Editing a minibinder against a bacterial carrier domain

A serine at the start of a helix, flanked by an aspartate and a methionine, is the landmark of this binding site. The target is a carrier domain-containing protein from Alphaproteobacteria, and the sequence shown may be just one domain of it.

Target sequence: MTDLTEWACTFVEQIDPSFSVLGKEARLGENLFTSGRLDSMALMNLLLEAEAQFGFTFTPEAFQDRRLQTIRGLAEVVENLKSVA

The starting minibinder has 64 residues: SRRRRRFFFAELLAEIAEKIAAGTVSRRQKRRVISFLRRLLKSAKDPEERSIIEEYLELFEAAA

All structures and binding outcomes here are computed predictions, and none comes from an experiment.

The binder's first helix lays Leu12 and Ile16 against that serine, target Ser40, and nearby Met44. Its second helix covers target Leu48, Pro60 and Phe63. Each round edits the parent sequence, meaning the best design so far.

Round 1. F9Y/I16H is strongly disfavored by the calculation. In the parent sequence, Phe9 rests on target Phe63 and Ile16 sits against target Ser40, Met41 and Met44. The edited binder cannot be placed reliably, so there are no new contacts to inspect. Both edits bring polar groups to largely hydrophobic surfaces, which may be the problem, and neither is kept.

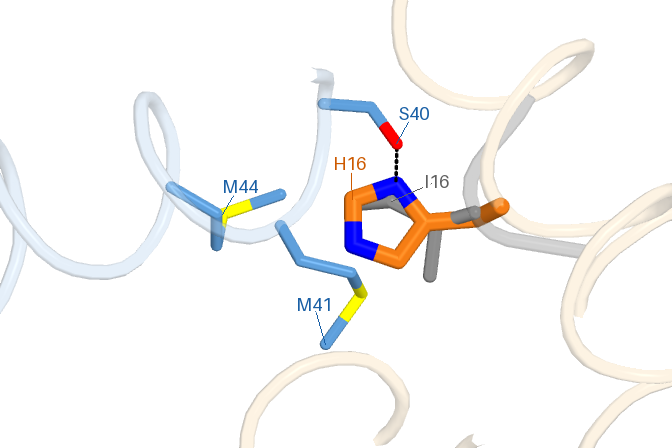
Binder edit I16H beside target Ser40, Met41 and Met44, with the old side chain gray, the new one orange and target residues blue. In every panel, a dashed line is a polar contact in that particular model; some don't hold up in repeat predictions, and the text doesn't count them.

Round 2. F8L/E15G/S43E comes out ahead in the prediction and becomes the parent sequence. Leu8 holds on to target Arg66, Leu68 and Gln69 but gives up Leu43 and Gln64. Gly15 loses the glutamate's contact with target Phe33, while binder Glu43 lies on target Pro60 as the serine did. Elsewhere, binder Arg5 reaches target Gln64, and binder Leu12 leaves target Phe33. These contacts offer no clear explanation for the gain.

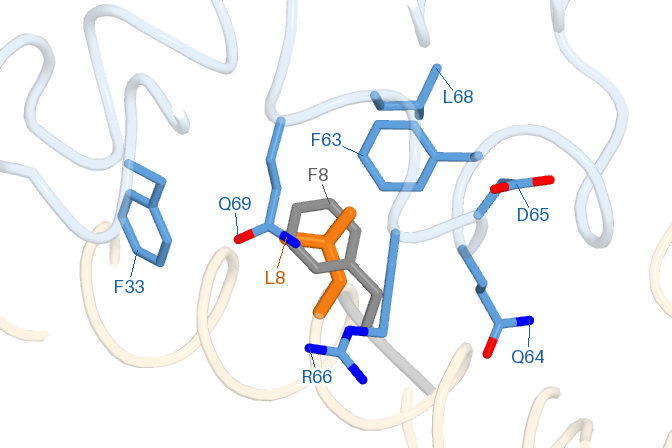
Binder edit F8L with target Gln64, Arg66, Leu68 and Gln69.

Round 3. The calculation favors F9L/F36L, and both edits are carried forward. Leu9 stays on target Phe63 while releasing Gln64, and Leu36 keeps target Met44, Leu48 and Phe63 while releasing Phe58. Binder Arg5 gains a backbone hydrogen bond to target Arg66, and binder Leu12 returns to target Phe33. Smaller hydrophobic side chains may let the helices settle better, though the two edits cannot be judged separately.

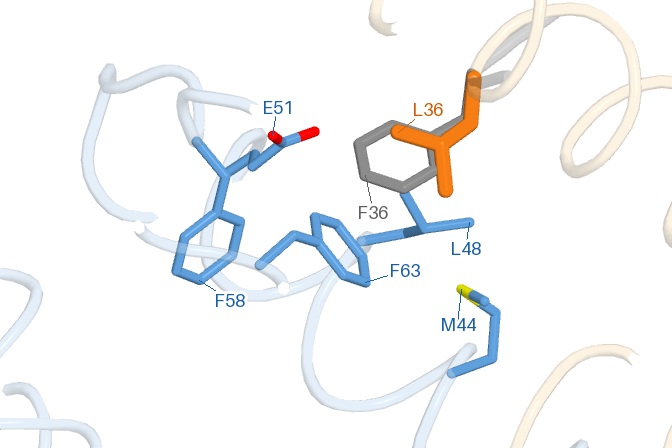
Binder edit F36L with target Met44, Leu48, Phe58 and Phe63.

Round 4. L12I/E49Y is favored by the calculation, giving a new parent sequence. Ile12 touches target Phe33, Ser40, Leu43 and Met44, just as leucine did. Binder Tyr49 keeps the glutamate's packing against target Pro60 and Gln64, but trades a hydrogen bond to Gln64 for one to the Pro60 backbone. Binder Leu8 also picks up target Phe33. An aromatic ring is a natural partner for proline, although isoleucine's branched shape could equally contribute.

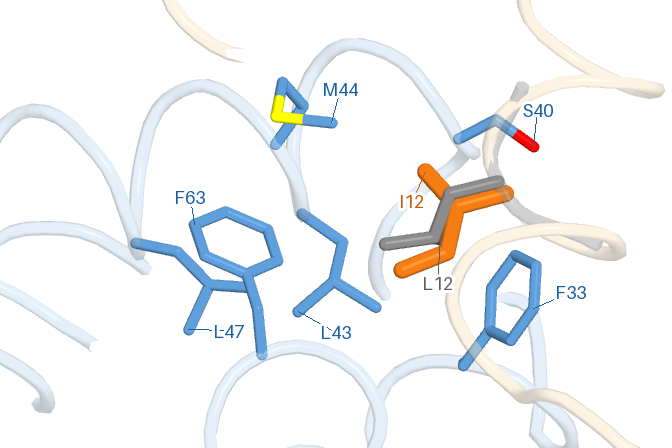
Binder edit L12I among target Phe33, Ser40, Leu43 and Met44.

Round 5. F7E/L8H comes out far behind in the prediction and is dropped. Phe7 lay against target Gln64, whereas Glu7 only grazes target Arg66. His8 hydrogen bonds to target Gln69 but loses the leucine's contact with Phe33. The binder also loses the Arg5 backbone bond and the contact of Ile12 with target Met44. The new polar bond probably cannot repay the packing lost around these neighboring positions.

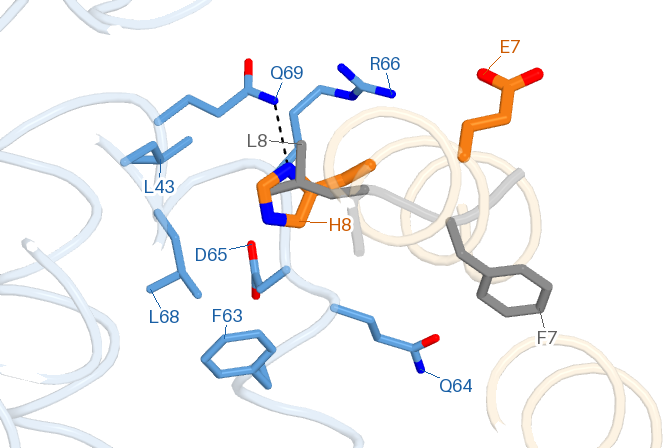
Binder edits F7E/L8H near target Gln64, Asp65, Arg66 and Gln69.

Round 6. K19L/R32Q comes out about level, so the parent sequence stands. Leu19 lies against target Asp39 and Met41 but cannot form the lysine's salt bridge to Asp39. Gln32 gives up the arginine's bridge to target Glu49 and only brushes Leu48. These charge pairs seem to add little, as is common where water competes for them, though the new packing could be compensating.

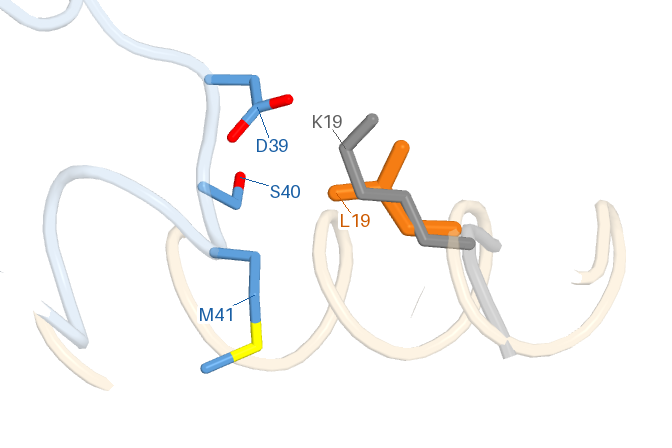
Binder edit K19L beside target Asp39, Ser40 and Met41.

Round 7. With R5W/R32L the prediction hardly moves, and neither edit is adopted. Trp5 makes the same backbone hydrogen bond to target Arg66 as arginine, which suggests that the side chain matters little there. Leu32 loses the bridge to target Glu49 and, despite being hydrophobic, scarcely reaches target Leu48.

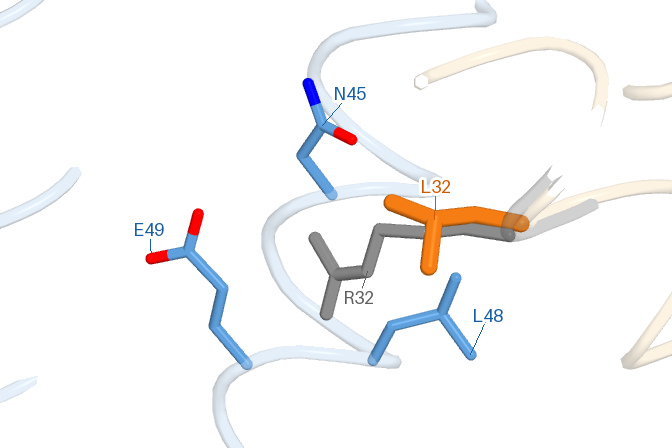
Binder edit R32L with target Asn45, Leu48 and Glu49.

Round 8. L8F/S35R is neither favored nor disfavored, leaving the parent sequence in place. The restored Phe8 adds target Leu43 to the leucine's contacts, but binder Arg5 loses its backbone bond and Ile12 slips off target Phe33. These changes may cancel. Binder position 35 makes no lasting contact as either serine or arginine.

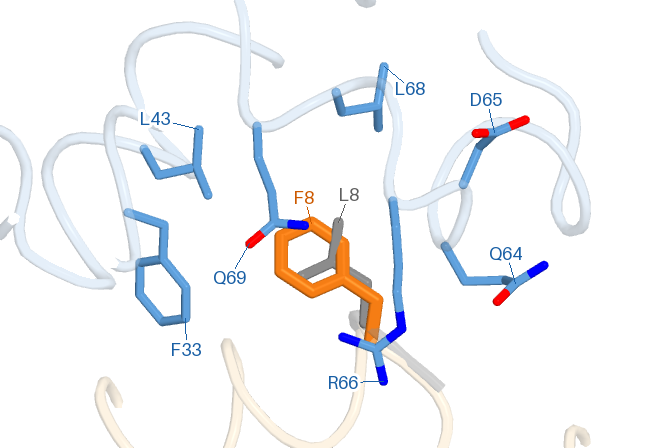
Binder edit L8F with target Phe33, Leu43, Gln64 and Arg66.

Round 9. Q29F/R32I roughly ties with the parent sequence and is not kept. Phe29 extends the glutamine's contact with target Met41 to Met44, while Ile32 loses the salt bridge and most of the contact with target Leu48. Binder Ile12 gains a backbone hydrogen bond to target Ser40. Covering more of the methionines brings no evident benefit in this combination.

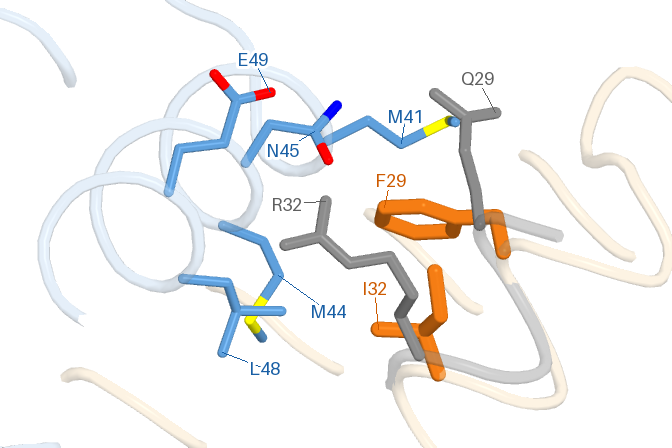
Binder edits Q29F/R32I along target Met41, Met44, Leu48 and Glu49.

Round 10. The calculation is indifferent to F7Y/L8E/Q29H, and the parent sequence stays. Tyr7 preserves the ring contact with target Gln64. Glu8 leaves target Phe33 and Gln69 and pairs with Arg66, which loses its salt bridge to binder Glu11. His29 remains on target Met41 and adds Asn45. Position 8 can evidently be polar, so the edit at position 7 becomes the likelier cause of the loss in round 5, without being isolated.

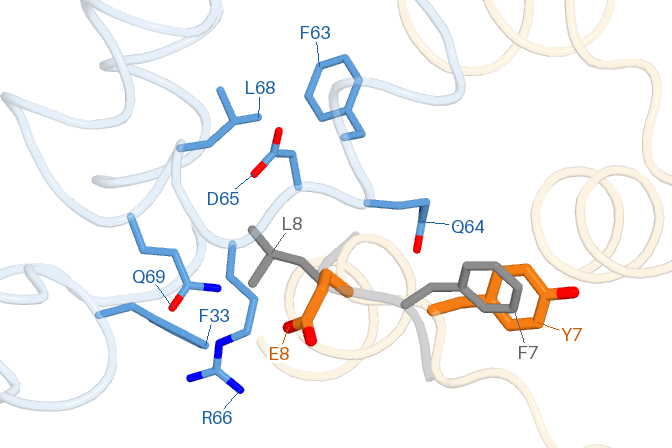
Binder edits F7Y/L8E near target Phe33, Gln64, Arg66 and Gln69.

Round 11. E11Y/R39G is heavily disfavored by the calculation and is discarded. Tyr11 forfeits the salt bridge to target Arg66 and only skims Phe33 and Ser40. Binder Gly39 loses everything the arginine supplied: a salt bridge to target Glu51, packing against Thr57 and a hydrogen bond to the Phe58 backbone. Glycine may also loosen the second helix. Since Glu11 is replaced at the same time, either edit could be responsible.

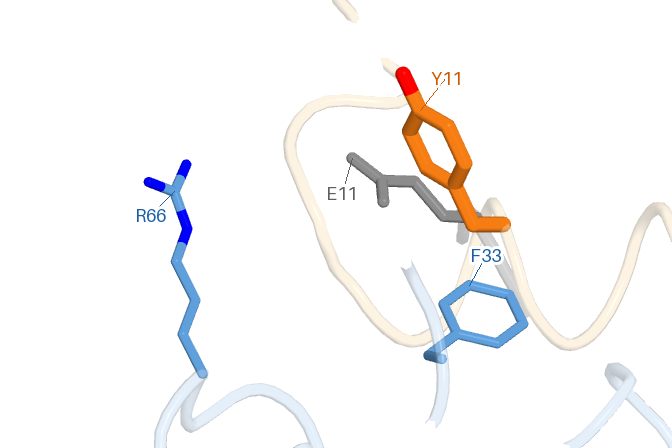
Binder edit E11Y with target Phe33 and Arg66.

Round 12. Q29E/R32Q/L36A runs about even in the prediction and is not carried forward. Glu29 stays on target Met41 and adds a hydrogen bond to Asn45, while Gln32 again lacks the salt bridge. Ala36 retains target Leu48 but no longer reaches Met44 or Phe63. Bulk at binder position 36 appears dispensable, unless the new hydrogen bond masks a cost.

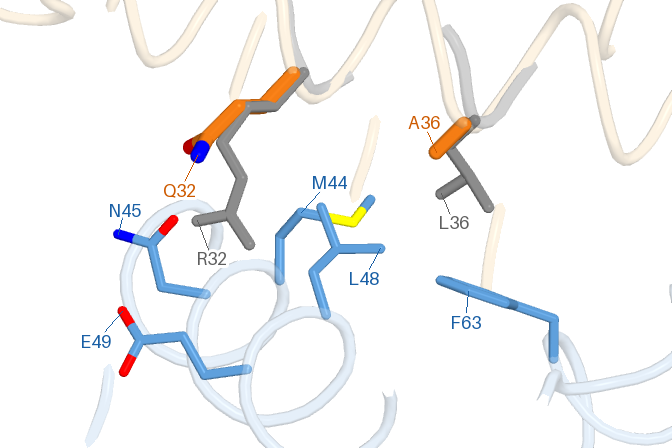
Binder edits R32Q/L36A with target Met44, Asn45, Leu48 and Phe63.

Round 13. L8A/K19E makes no real difference to the prediction, so the parent sequence is retained. Ala8 sheds target Phe33 and Gln69 but forms a backbone-to-backbone hydrogen bond with Gln64. Glu19 puts a negative charge beside target Asp39, where lysine made a salt bridge, yet also hydrogen bonds to the backbone of Ser40 and Met41. Free amide groups at the start of a helix suit a carboxylate, which may offset the repulsion.

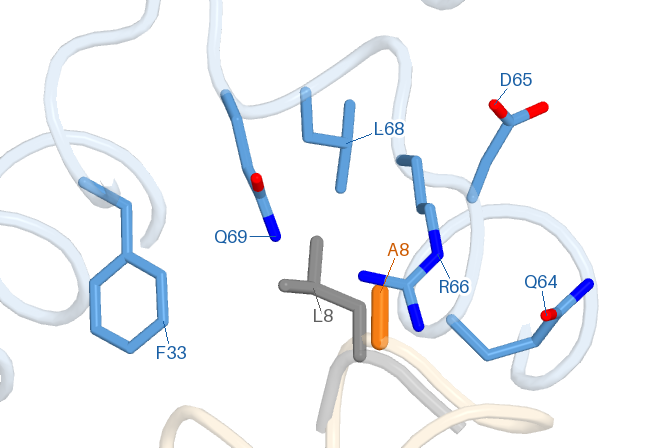
Binder edit L8A with target Phe33, Gln64, Arg66 and Gln69.

Round 14. R6H/I16Q/R32H falls far behind in the prediction and is set aside. Binder position 6 is marginal before and after, and His32 loses contacts that other variants shed without penalty. Gln16 still touches target Ser40, Met41 and Met44, and even adds a backbone hydrogen bond to Ser40. Taken with round 1, the likeliest reading is that a polar side chain is costly against these methionines, although position 16 is never edited alone.

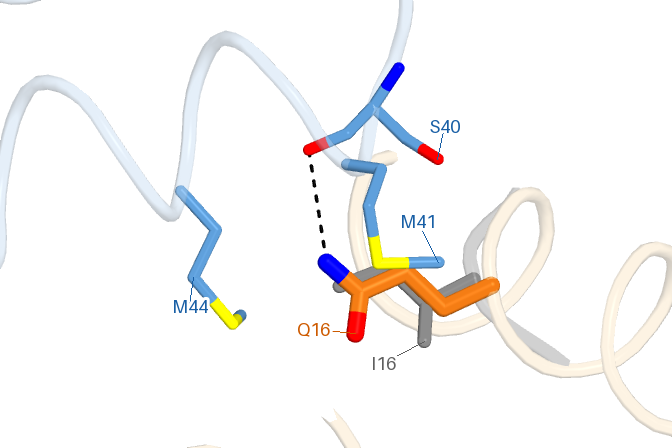
Binder edit I16Q against target Ser40, Met41 and Met44.

Round 15. The calculation disfavors L8F/I12K, and the parent sequence holds. Phe8 makes the same contacts as in round 8, where it was tolerated, so suspicion falls on Lys12. The lysine keeps target Leu43 and Met44, leaves Phe33 and Ser40, and reaches Phe63, hydrogen bonding to its backbone. Binder Arg39 also loses its bond to target Phe58. Placing a charge in this hydrophobic patch probably costs more than the new bond returns.

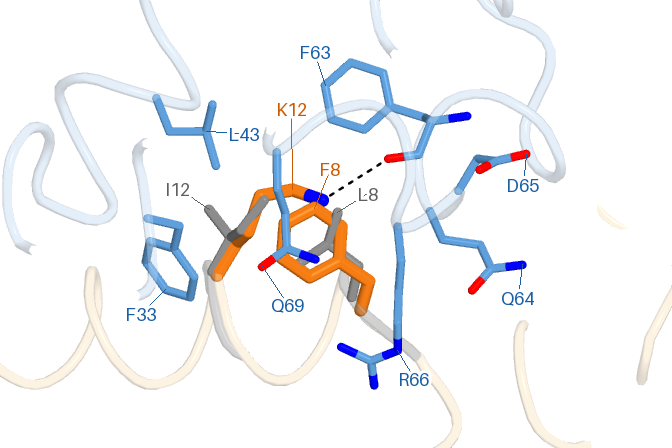
Binder edits L8F/I12K with target Phe33, Leu43, Phe63 and Gln64.

Round 16. E43Q/E48D comes out on a par with the parent sequence and is not adopted. Binder Gln43 rests on target Pro60 as glutamate did, so that contact seems not to need a charge. Binder position 48 has no persistent contact with the target in either form.

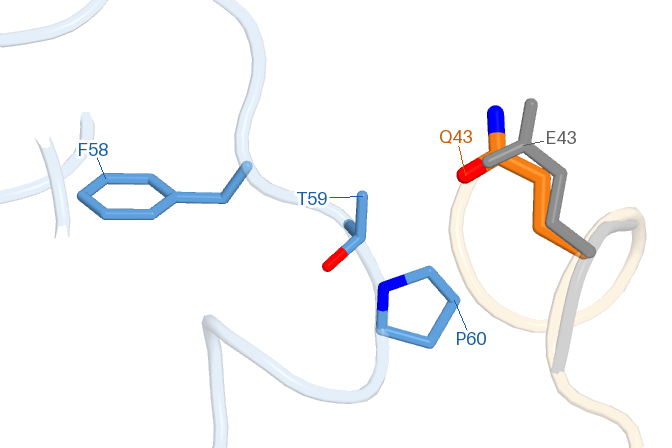
Binder edit E43Q beside target Phe58, Thr59 and Pro60.

The best design is the one from round 4, which carries F8L/F9L/L12I/E15G/F36L/S43E/E49Y. It comes out far ahead of the start in the prediction, with a confidently modelled interface.

Final sequence: SRRRRRFLLAEILAGIAEKIAAGTVSRRQKRRVISLLRRLLKEAKDPEYRSIIEEYLELFEAAA

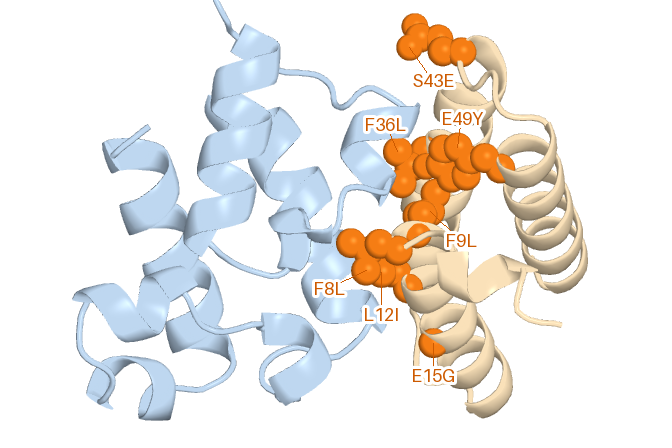
The whole final complex, with the target pale blue, the binder pale orange and side chains that differ from the start as orange spheres.

Against this target, the predictions favor an aliphatic core: binder Ile12 and Ile16 on the surface formed by target Phe33, Ser40, Met41, Leu43 and Met44, with binder Leu9 and Leu40 on target Phe63. Leucines at binder positions 9 and 36 are preferred, as a pair, to phenylalanines. Around that core, the favored design has an aromatic ring at position 7 on target Gln64, Tyr49 on target Pro60, and Glu11 and Arg39 paired with target Arg66 and Glu51, respectively. Binder positions 8, 19, 29, 32 and 43 accept varied side chains. Because the edits come in groups, individual roles remain inferences, but the predictions argue against polar residues at 16, a charge at 12, an acid in place of the ring at 7, and removing Glu11 and Arg39 together.